# Fitting a nanobody to a Lactococcus excisionase

This site on the excisionase from Lactococcus posed a problem of mixed chemistry. Hydrophobic helix side chains lay among aspartates, glutamates and lysines, so a binder had to cover greasy surface without burying charges that lacked partners.

Target sequence: MDINNFPDKLFTKKQLLEKFFPAIHKSTLERYMRDINKNDDFKEIISRPTSQMTLINAKGFFLYLKYKESQLHK

Starting nanobody (VHH): EVQLVESGGGLVQPGRSLTLSCAASGFTVSTYFVGWYRQAPGKQRELVAAIPTRGTIYADSVKGRFTISRDNAKNSIYLQMNSLRPEDTALYYCARIYSRGGRFFAVWGQGTQVTVSS

Here is the predicted structure of the unmutated complex.
Amino acid sequence: MDINNFPDKLFTKKQLLEKFFPAIHKSTLERYMRDINKNDDFKEIISRPTSQMTLINAKGFFLYLKYKESQLHK
Amino acid sequence: EVQLVESGGGLVQPGRSLTLSCAASGFTVSTYFVGWYRQAPGKQRELVAAIPTRGTIYADSVKGRFTISRDNAKNSIYLQMNSLRPEDTALYYCARIYSRGGRFFAVWGQGTQVTVSS
Repeated sequence: MDINNFPDKLFTKKQLLEKFFPAIHKSTLERYMRDINKNDDFKEIISRPTSQMTLINAKGFFLYLKYKESQLHK
Repeated sequence: EVQLVESGGGLVQPGRSLTLSCAASGFTVSTYFVGWYRQAPGKQRELVAAIPTRGTIYADSVKGRFTISRDNAKNSIYLQMNSLRPEDTALYYCARIYSRGGRFFAVWGQGTQVTVSS
């Protein structure tokens, strides 16, 4: 799927996986989110408007996955 | 202030190559997420290629044909475009890409025109 087909919009973790990344387990998403929070290029794709709500930019997350792929295939 | 100045565009025949250059000022290209966007008439602006801190990202339509690179000594970003097609015709923008408030943004220049025509 091409990067330009993902919306620059925020989704809940459940929505993100169901709508765009059905092959990714929630536990894998949680692991990615911990790594994203440590990366200055990507950390702001995660938004927490309240302590109980986590939202993720769909285009941003796909960019992060492509970044991770490039690091594995150096 | 952050400035990005694109150059190297032009009219080329299908199948030929072209190298775009982008001189950056006001920030260091080696420490920022940078890339190239393009916009054809009547179409949405699309990401072509990007370099985060490490690695590279390409749109599917250009993968295998285009190569993004940076030259940290010249504070510049390049896009090598091979096997050009009429569909690659667009205004090409160099960009500094960042996220803020859950969104991705880009700061870009005025662009350089690439026209691929027989």

All structures and outcomes described here were predicted by a model, and none was checked by experiment. Each trial mutated the parent, meaning the best design up to that point. Numbering is sequential along each chain rather than by an antibody scheme, and residues belong to the nanobody unless marked as the target's.

## CDR3 and the neighbouring loops

Trial 1 made the mutations F33->Y/T53->N/R103->A. F33 in CDR1 had rested against target D41 and F42, T53 in CDR2 had hydrogen-bonded to target D41, and R103 in CDR3 had brushed target D8, E44 and N57. The variant ranked lower and could not be placed reliably on the target. Disruption around target D41 was plausible, but no single mutation could be blamed.

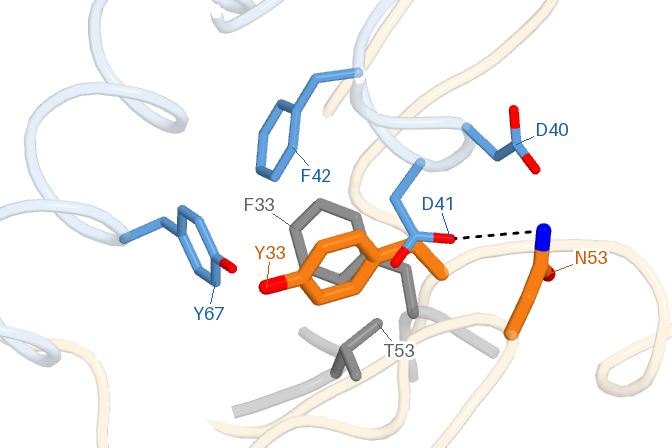
F33->Y and T53->N near target D40, D41, F42 and Y67, with old side chains gray, new ones orange and target residues blue. Each close-up shows one of several predicted models, with close polar atoms joined by dashes; a bond that most other predictions lack is treated as absent in the text.

Trial 2 made R103->H alone, changing the arginine that skirted target D8, E44 and N57. Predicted binding was essentially unchanged, and the parent stayed. Histidine kept those light contacts and also grazed target L10, suggesting a tolerant position.

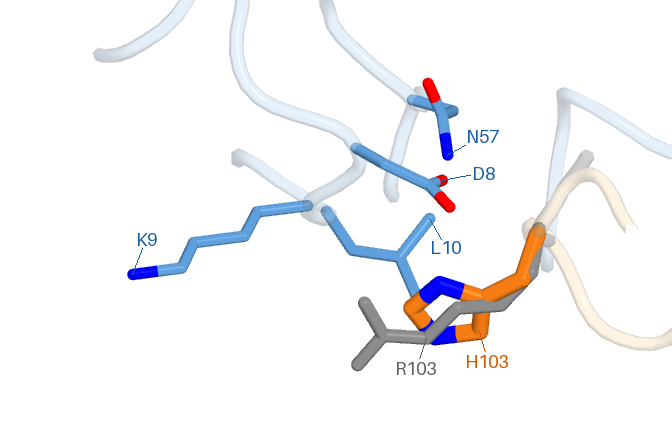
R103->H near target D8, K9, L10 and N57.

In trial 3, S99->A/F104->L replaced a serine lying against target E44 and a phenylalanine lying against target I45, G60 and L63. Predicted binding was far stronger, and this became the parent. A99 still met target E44, while L104 kept a backbone hydrogen bond to target D8 and settled against target D8, K59 and G60. Leucine may have fitted more easily, or alanine may have avoided burying a hydroxyl; the trial did not separate the two.

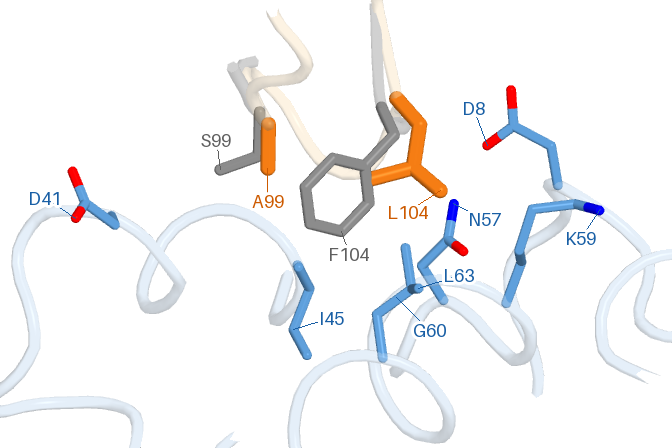
F104->L and S99->A among target D8, D41, I45, K59, G60 and L63.

Trial 4, R100->S/R103->G, removed two arginines. R100 had only grazed target E44, but R103 formed a salt bridge with target D8 in this parent. The variant ranked about level and was not kept. Both replacements made only glancing contacts, so the salt bridge seemed dispensable, as ion pairs exposed to water often are.

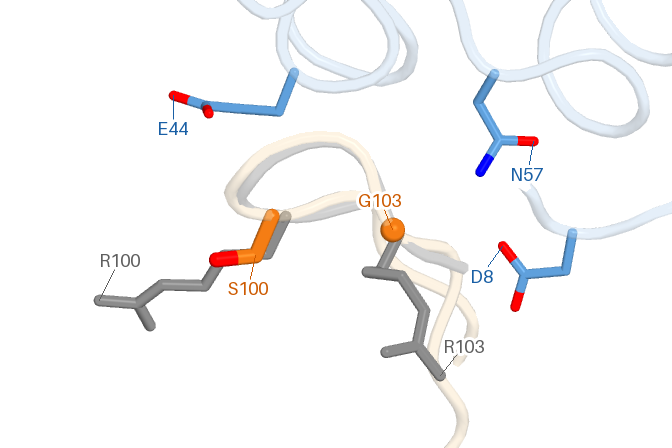
R103->G and R100->S beside target D8, E44 and N57.

Trial 5, Y32->H/R100->S/R103->H, changed the same arginines along with a CDR1 tyrosine that had no lasting target contact. The combination was predicted to improve binding and was carried forward. H103 traded the salt bridge for packing against target L10, S100 grazed target E44, and H32 remained out of contact. Elsewhere, P52 gained packing with target F42 and L104 lost it with target G60. The loops may have resettled, but no mutation could be credited individually.

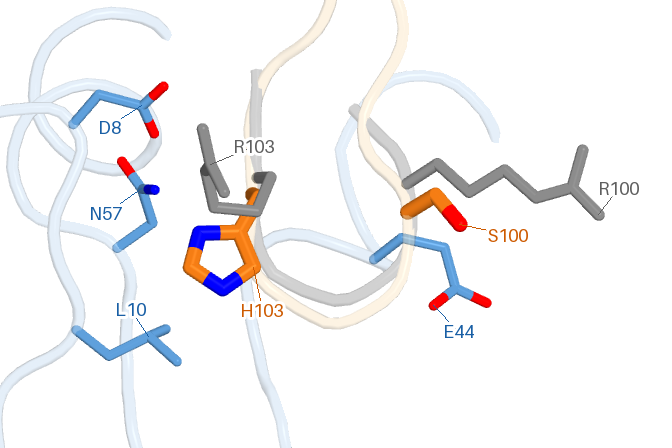
R103->H and R100->S with target D8, L10, E44 and N57.

In trial 6, A99->V enlarged the side chain lying against target E44. The ranking hardly moved, and alanine was retained. Valine contacted target E44 and I45, and H103 gained a hydrogen bond to target D8. There was apparently room for a slightly larger group, though no reward for it.

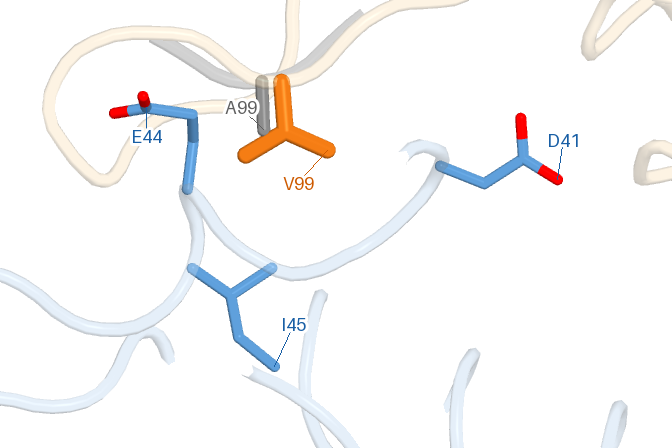
A99->V next to target D41, E44 and I45.

Trial 7 introduced A106->Y at a CDR3 position with no persistent target contact. This variant ranked higher and became the parent. The tyrosine only brushed target K59, while L104 regained its packing against target G60. Such small changes did not clearly explain the gain, although the ring may have helped support the loop.

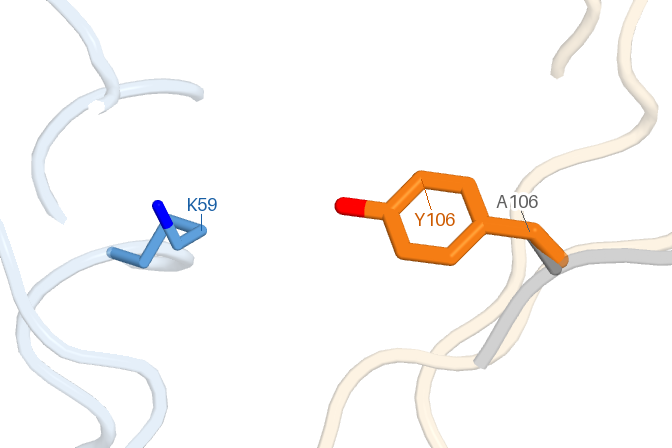
A106->Y beside target K59.

## CDR2, CDR3 and the target's C-terminal helix

Trial 8 combined T31->N/I57->L. T31 had made no regular contact, whereas I57 in CDR2 had leaned on target K66 and Y67. Predicted binding was weaker, so the parent stood. N31 stayed clear of the target, and L57 kept both contacts while adding target L63. The contacts did not account for the loss; isoleucine's branching near the backbone may have suited the local structure.

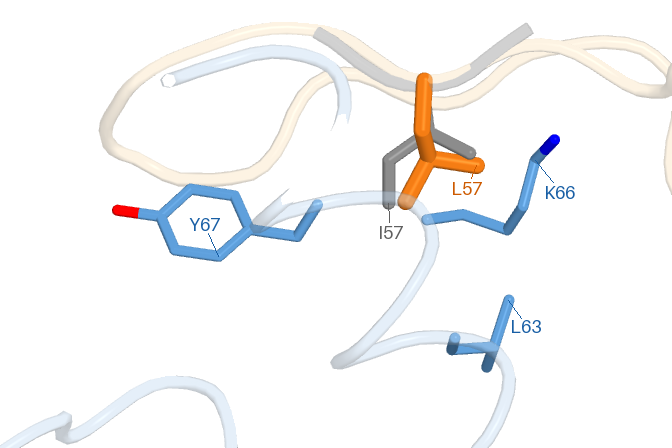
I57->L against target L63, K66 and Y67.

Trial 9, I57->L/L104->F, altered that isoleucine together with the leucine resting on target K59 and G60. The pair was predicted to impair binding and was dropped. L57 still met target K66 and Y67. F104 spread across target D8, N57, G60 and L63 but lacked the backbone hydrogen bond to target D8, and F33, T56 and A99 also lost contacts. The ring may have shifted the binder, although I57->L could have contributed.

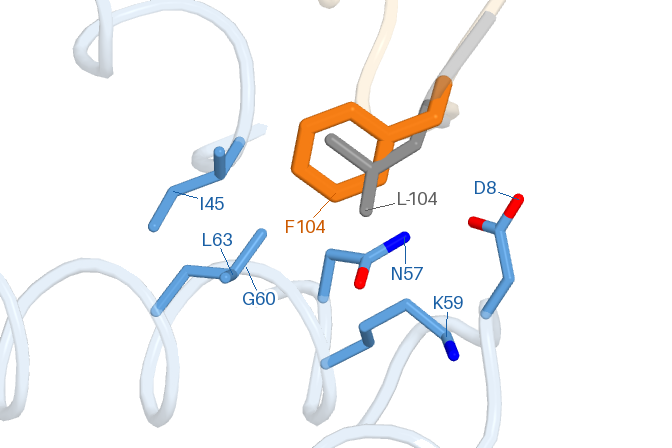
L104->F among target D8, I45, N57, K59, G60 and L63.

In trial 10, S100->H replaced a serine at the fringe of target E44. Predicted binding stayed much the same, as did the parent. Histidine formed a hydrogen bond to target E44, while L104 lost its packing against target G60. The new bond may have done little more than replace one with water.

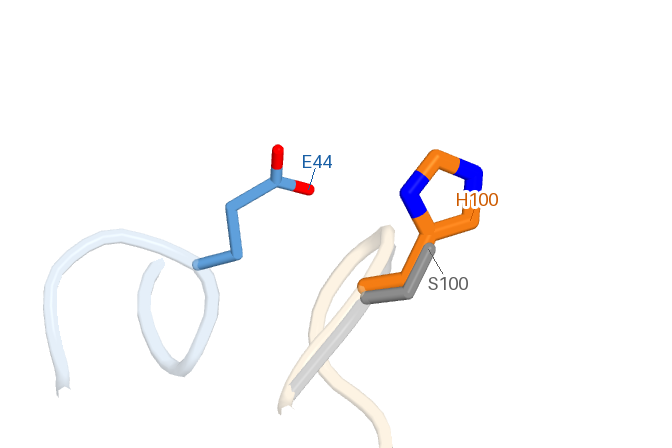
S100->H beside target E44.

## The loops around target D41, E44 and S70

Trial 11 made F33->L/T56->N. F33 had covered target D41 and F42, and T56 in CDR2 had made a backbone hydrogen bond to target S70. The design ranked lower and was set aside. L33 merely grazed target D41, N56 lost the hydrogen bond, and I57 came off target Y67, though R54 gained contact with target Q71. Either mutation could have loosened the fit.

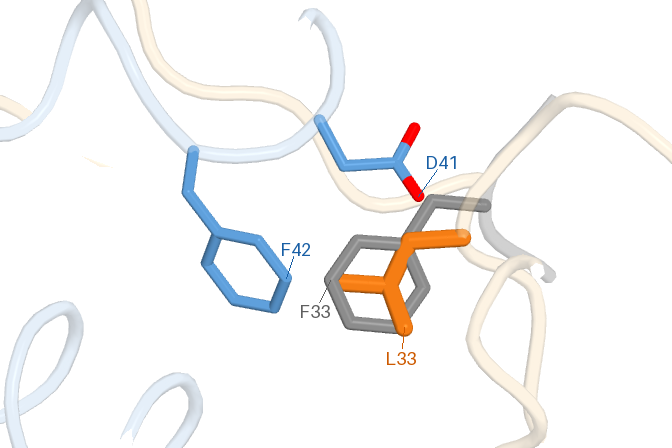
F33->L near target D41 and F42.

In trial 12, A99->R/G102->W changed two small CDR3 residues. A99 had nestled against target E44 and I45, while the backbone of G102 had hydrogen-bonded to the backbone of target E44 and to target N57. Predicted binding was far weaker, and the parent was kept. No dependable bound structure emerged, so crowding of this close approach was only an inference.

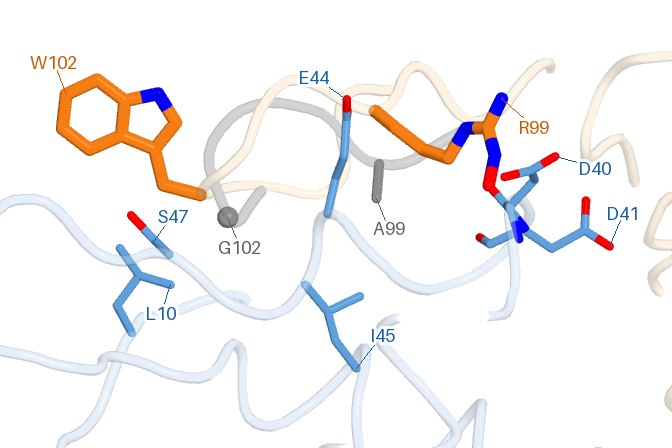
G102->W and A99->R with target L10, D40, D41, E44, I45 and S47.

Trial 13 made T56->N alone, at the residue bonded through its backbone to target S70. The mutation was predicted to impair binding and was not adopted. N56 only skimmed target K66 and S70, and L104 lost its packing against target G60. Threonine probably helped position the backbone for that bond, and its removal could explain at least part of trial 11.

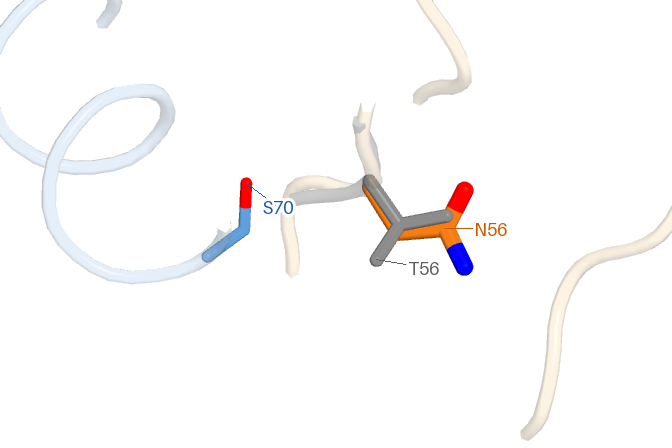
T56->N beside target S70.

Trial 14, F33->L/P52->R, replaced the ring over target D41 and F42 and a proline lightly touching target D41 and Y67. It ranked lower than the parent, which was retained. L33 still met target F42, and R52 lay against target D41 and Y67, forming a salt bridge with the aspartate. However, T53 lost its hydrogen bonds to target D41. The ion pair apparently did not repay the loss of those bonds and the ring.

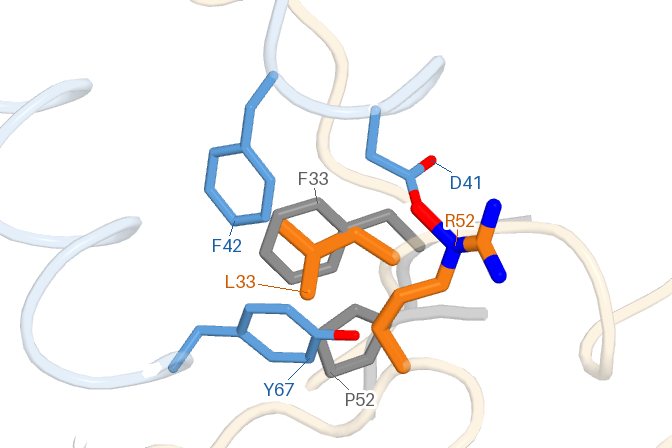
P52->R and F33->L around target D41, F42 and Y67.

Trial 15 introduced S100->E/G102->Y/H103->Q. G102 had supplied backbone bonds to target E44 and N57, while S100 had brushed target E44 and H103 had brushed target D8, L10, E44 and N57. The variant ranked far lower and was discarded. Y102 reached target L10, I46 and S47, but both it and G101 lost their backbone bonds to target E44. E100 and Q103 made only light contacts. The ring probably displaced the loop, and an added negative charge near target E44 may also have hurt.

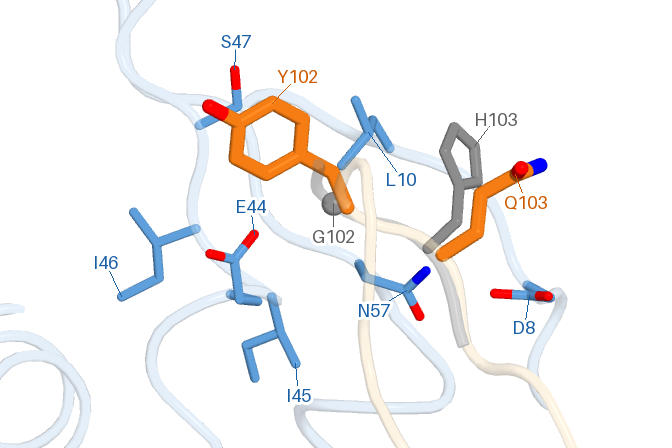
G102->Y and H103->Q among target D8, L10, E44, I46, S47 and N57.

In trial 16, A99->R/G102->Y changed the alanine against target E44 and I45 and the same hydrogen-bonding glycine. These mutations were predicted to impair binding severely and were not kept. R99 bonded to the backbone of target D40 and D41, and Y102 pressed against target L10, E44, I46 and S47. Yet positions 101 and 102 again lost their bonds to target E44, suggesting that new side-chain contacts could not replace the backbone pairing.

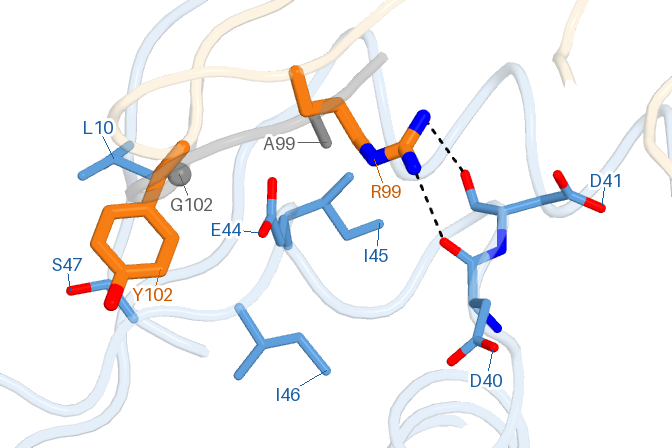
G102->Y and A99->R among target L10, D40, D41, E44, I46 and S47.

Trial 17 altered CDR2 with P52->Y/T56->N/Y58->Q. P52 had grazed target D41 and Y67, T56 had bonded to target S70, and Y58 had just reached target K66. Predicted binding was much weaker, leaving the parent in place. Y52 lay against target Y67, but N56 lost its bond, Q58 had no lasting contact, and T53 lost its backbone bond to target D41. The drop exceeded that of T56->N alone, so one or both of the other mutations probably added to it.

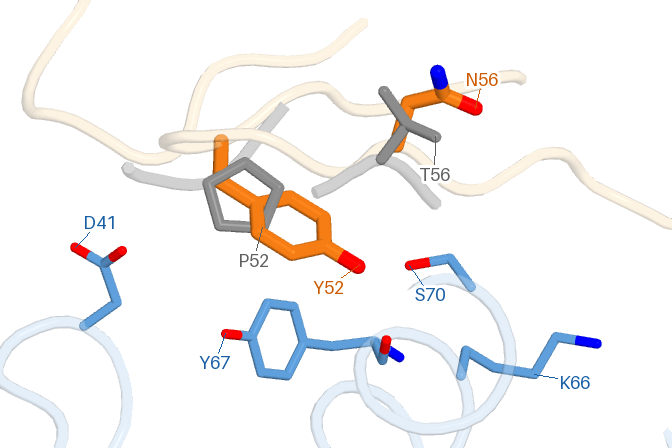
P52->Y and T56->N near target D41, K66, Y67 and S70.

## The interface as a whole

The best design came from trial 7. It carried Y32->H/S99->A/R100->S/R103->H/F104->L/A106->Y and ranked far higher than the start, with moderate confidence in its modelled interface.

Its sequence: EVQLVESGGGLVQPGRSLTLSCAASGFTVSTHFVGWYRQAPGKQRELVAAIPTRGTIYADSVKGRFTISRDNAKNSIYLQMNSLRPEDTALYYCARIYASGGHLFYVWGQGTQVTVSS

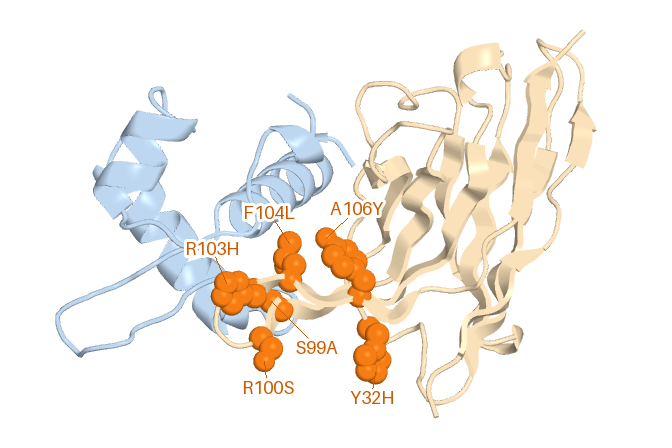
The whole complex, with the target pale blue, the binder pale orange and side chains that differ from the start as orange spheres.

The predictions favored a CDR3 whose backbone lay close to the target, with G101 and G102 bonded to target E44 and a small nonpolar residue, alanine or valine, at 99. They favored leucine at 104, against target K59 and G60, and tyrosine over alanine at 106. Positions 100 and 103 accepted several side chains and did not need positive charge; S100 and H103 were favored as a set with H32.

Outside CDR3, the preferred designs kept the F33 ring over target D41 and F42, a compact P52, T53 bonded to target D41, T56 bonded to target S70, and I57 against target K66 and Y67. The predictions argued against asparagine at 56 and against combinations placing bulky residues at 52, 99 or 102, where new contacts came at the expense of existing backbone hydrogen bonds.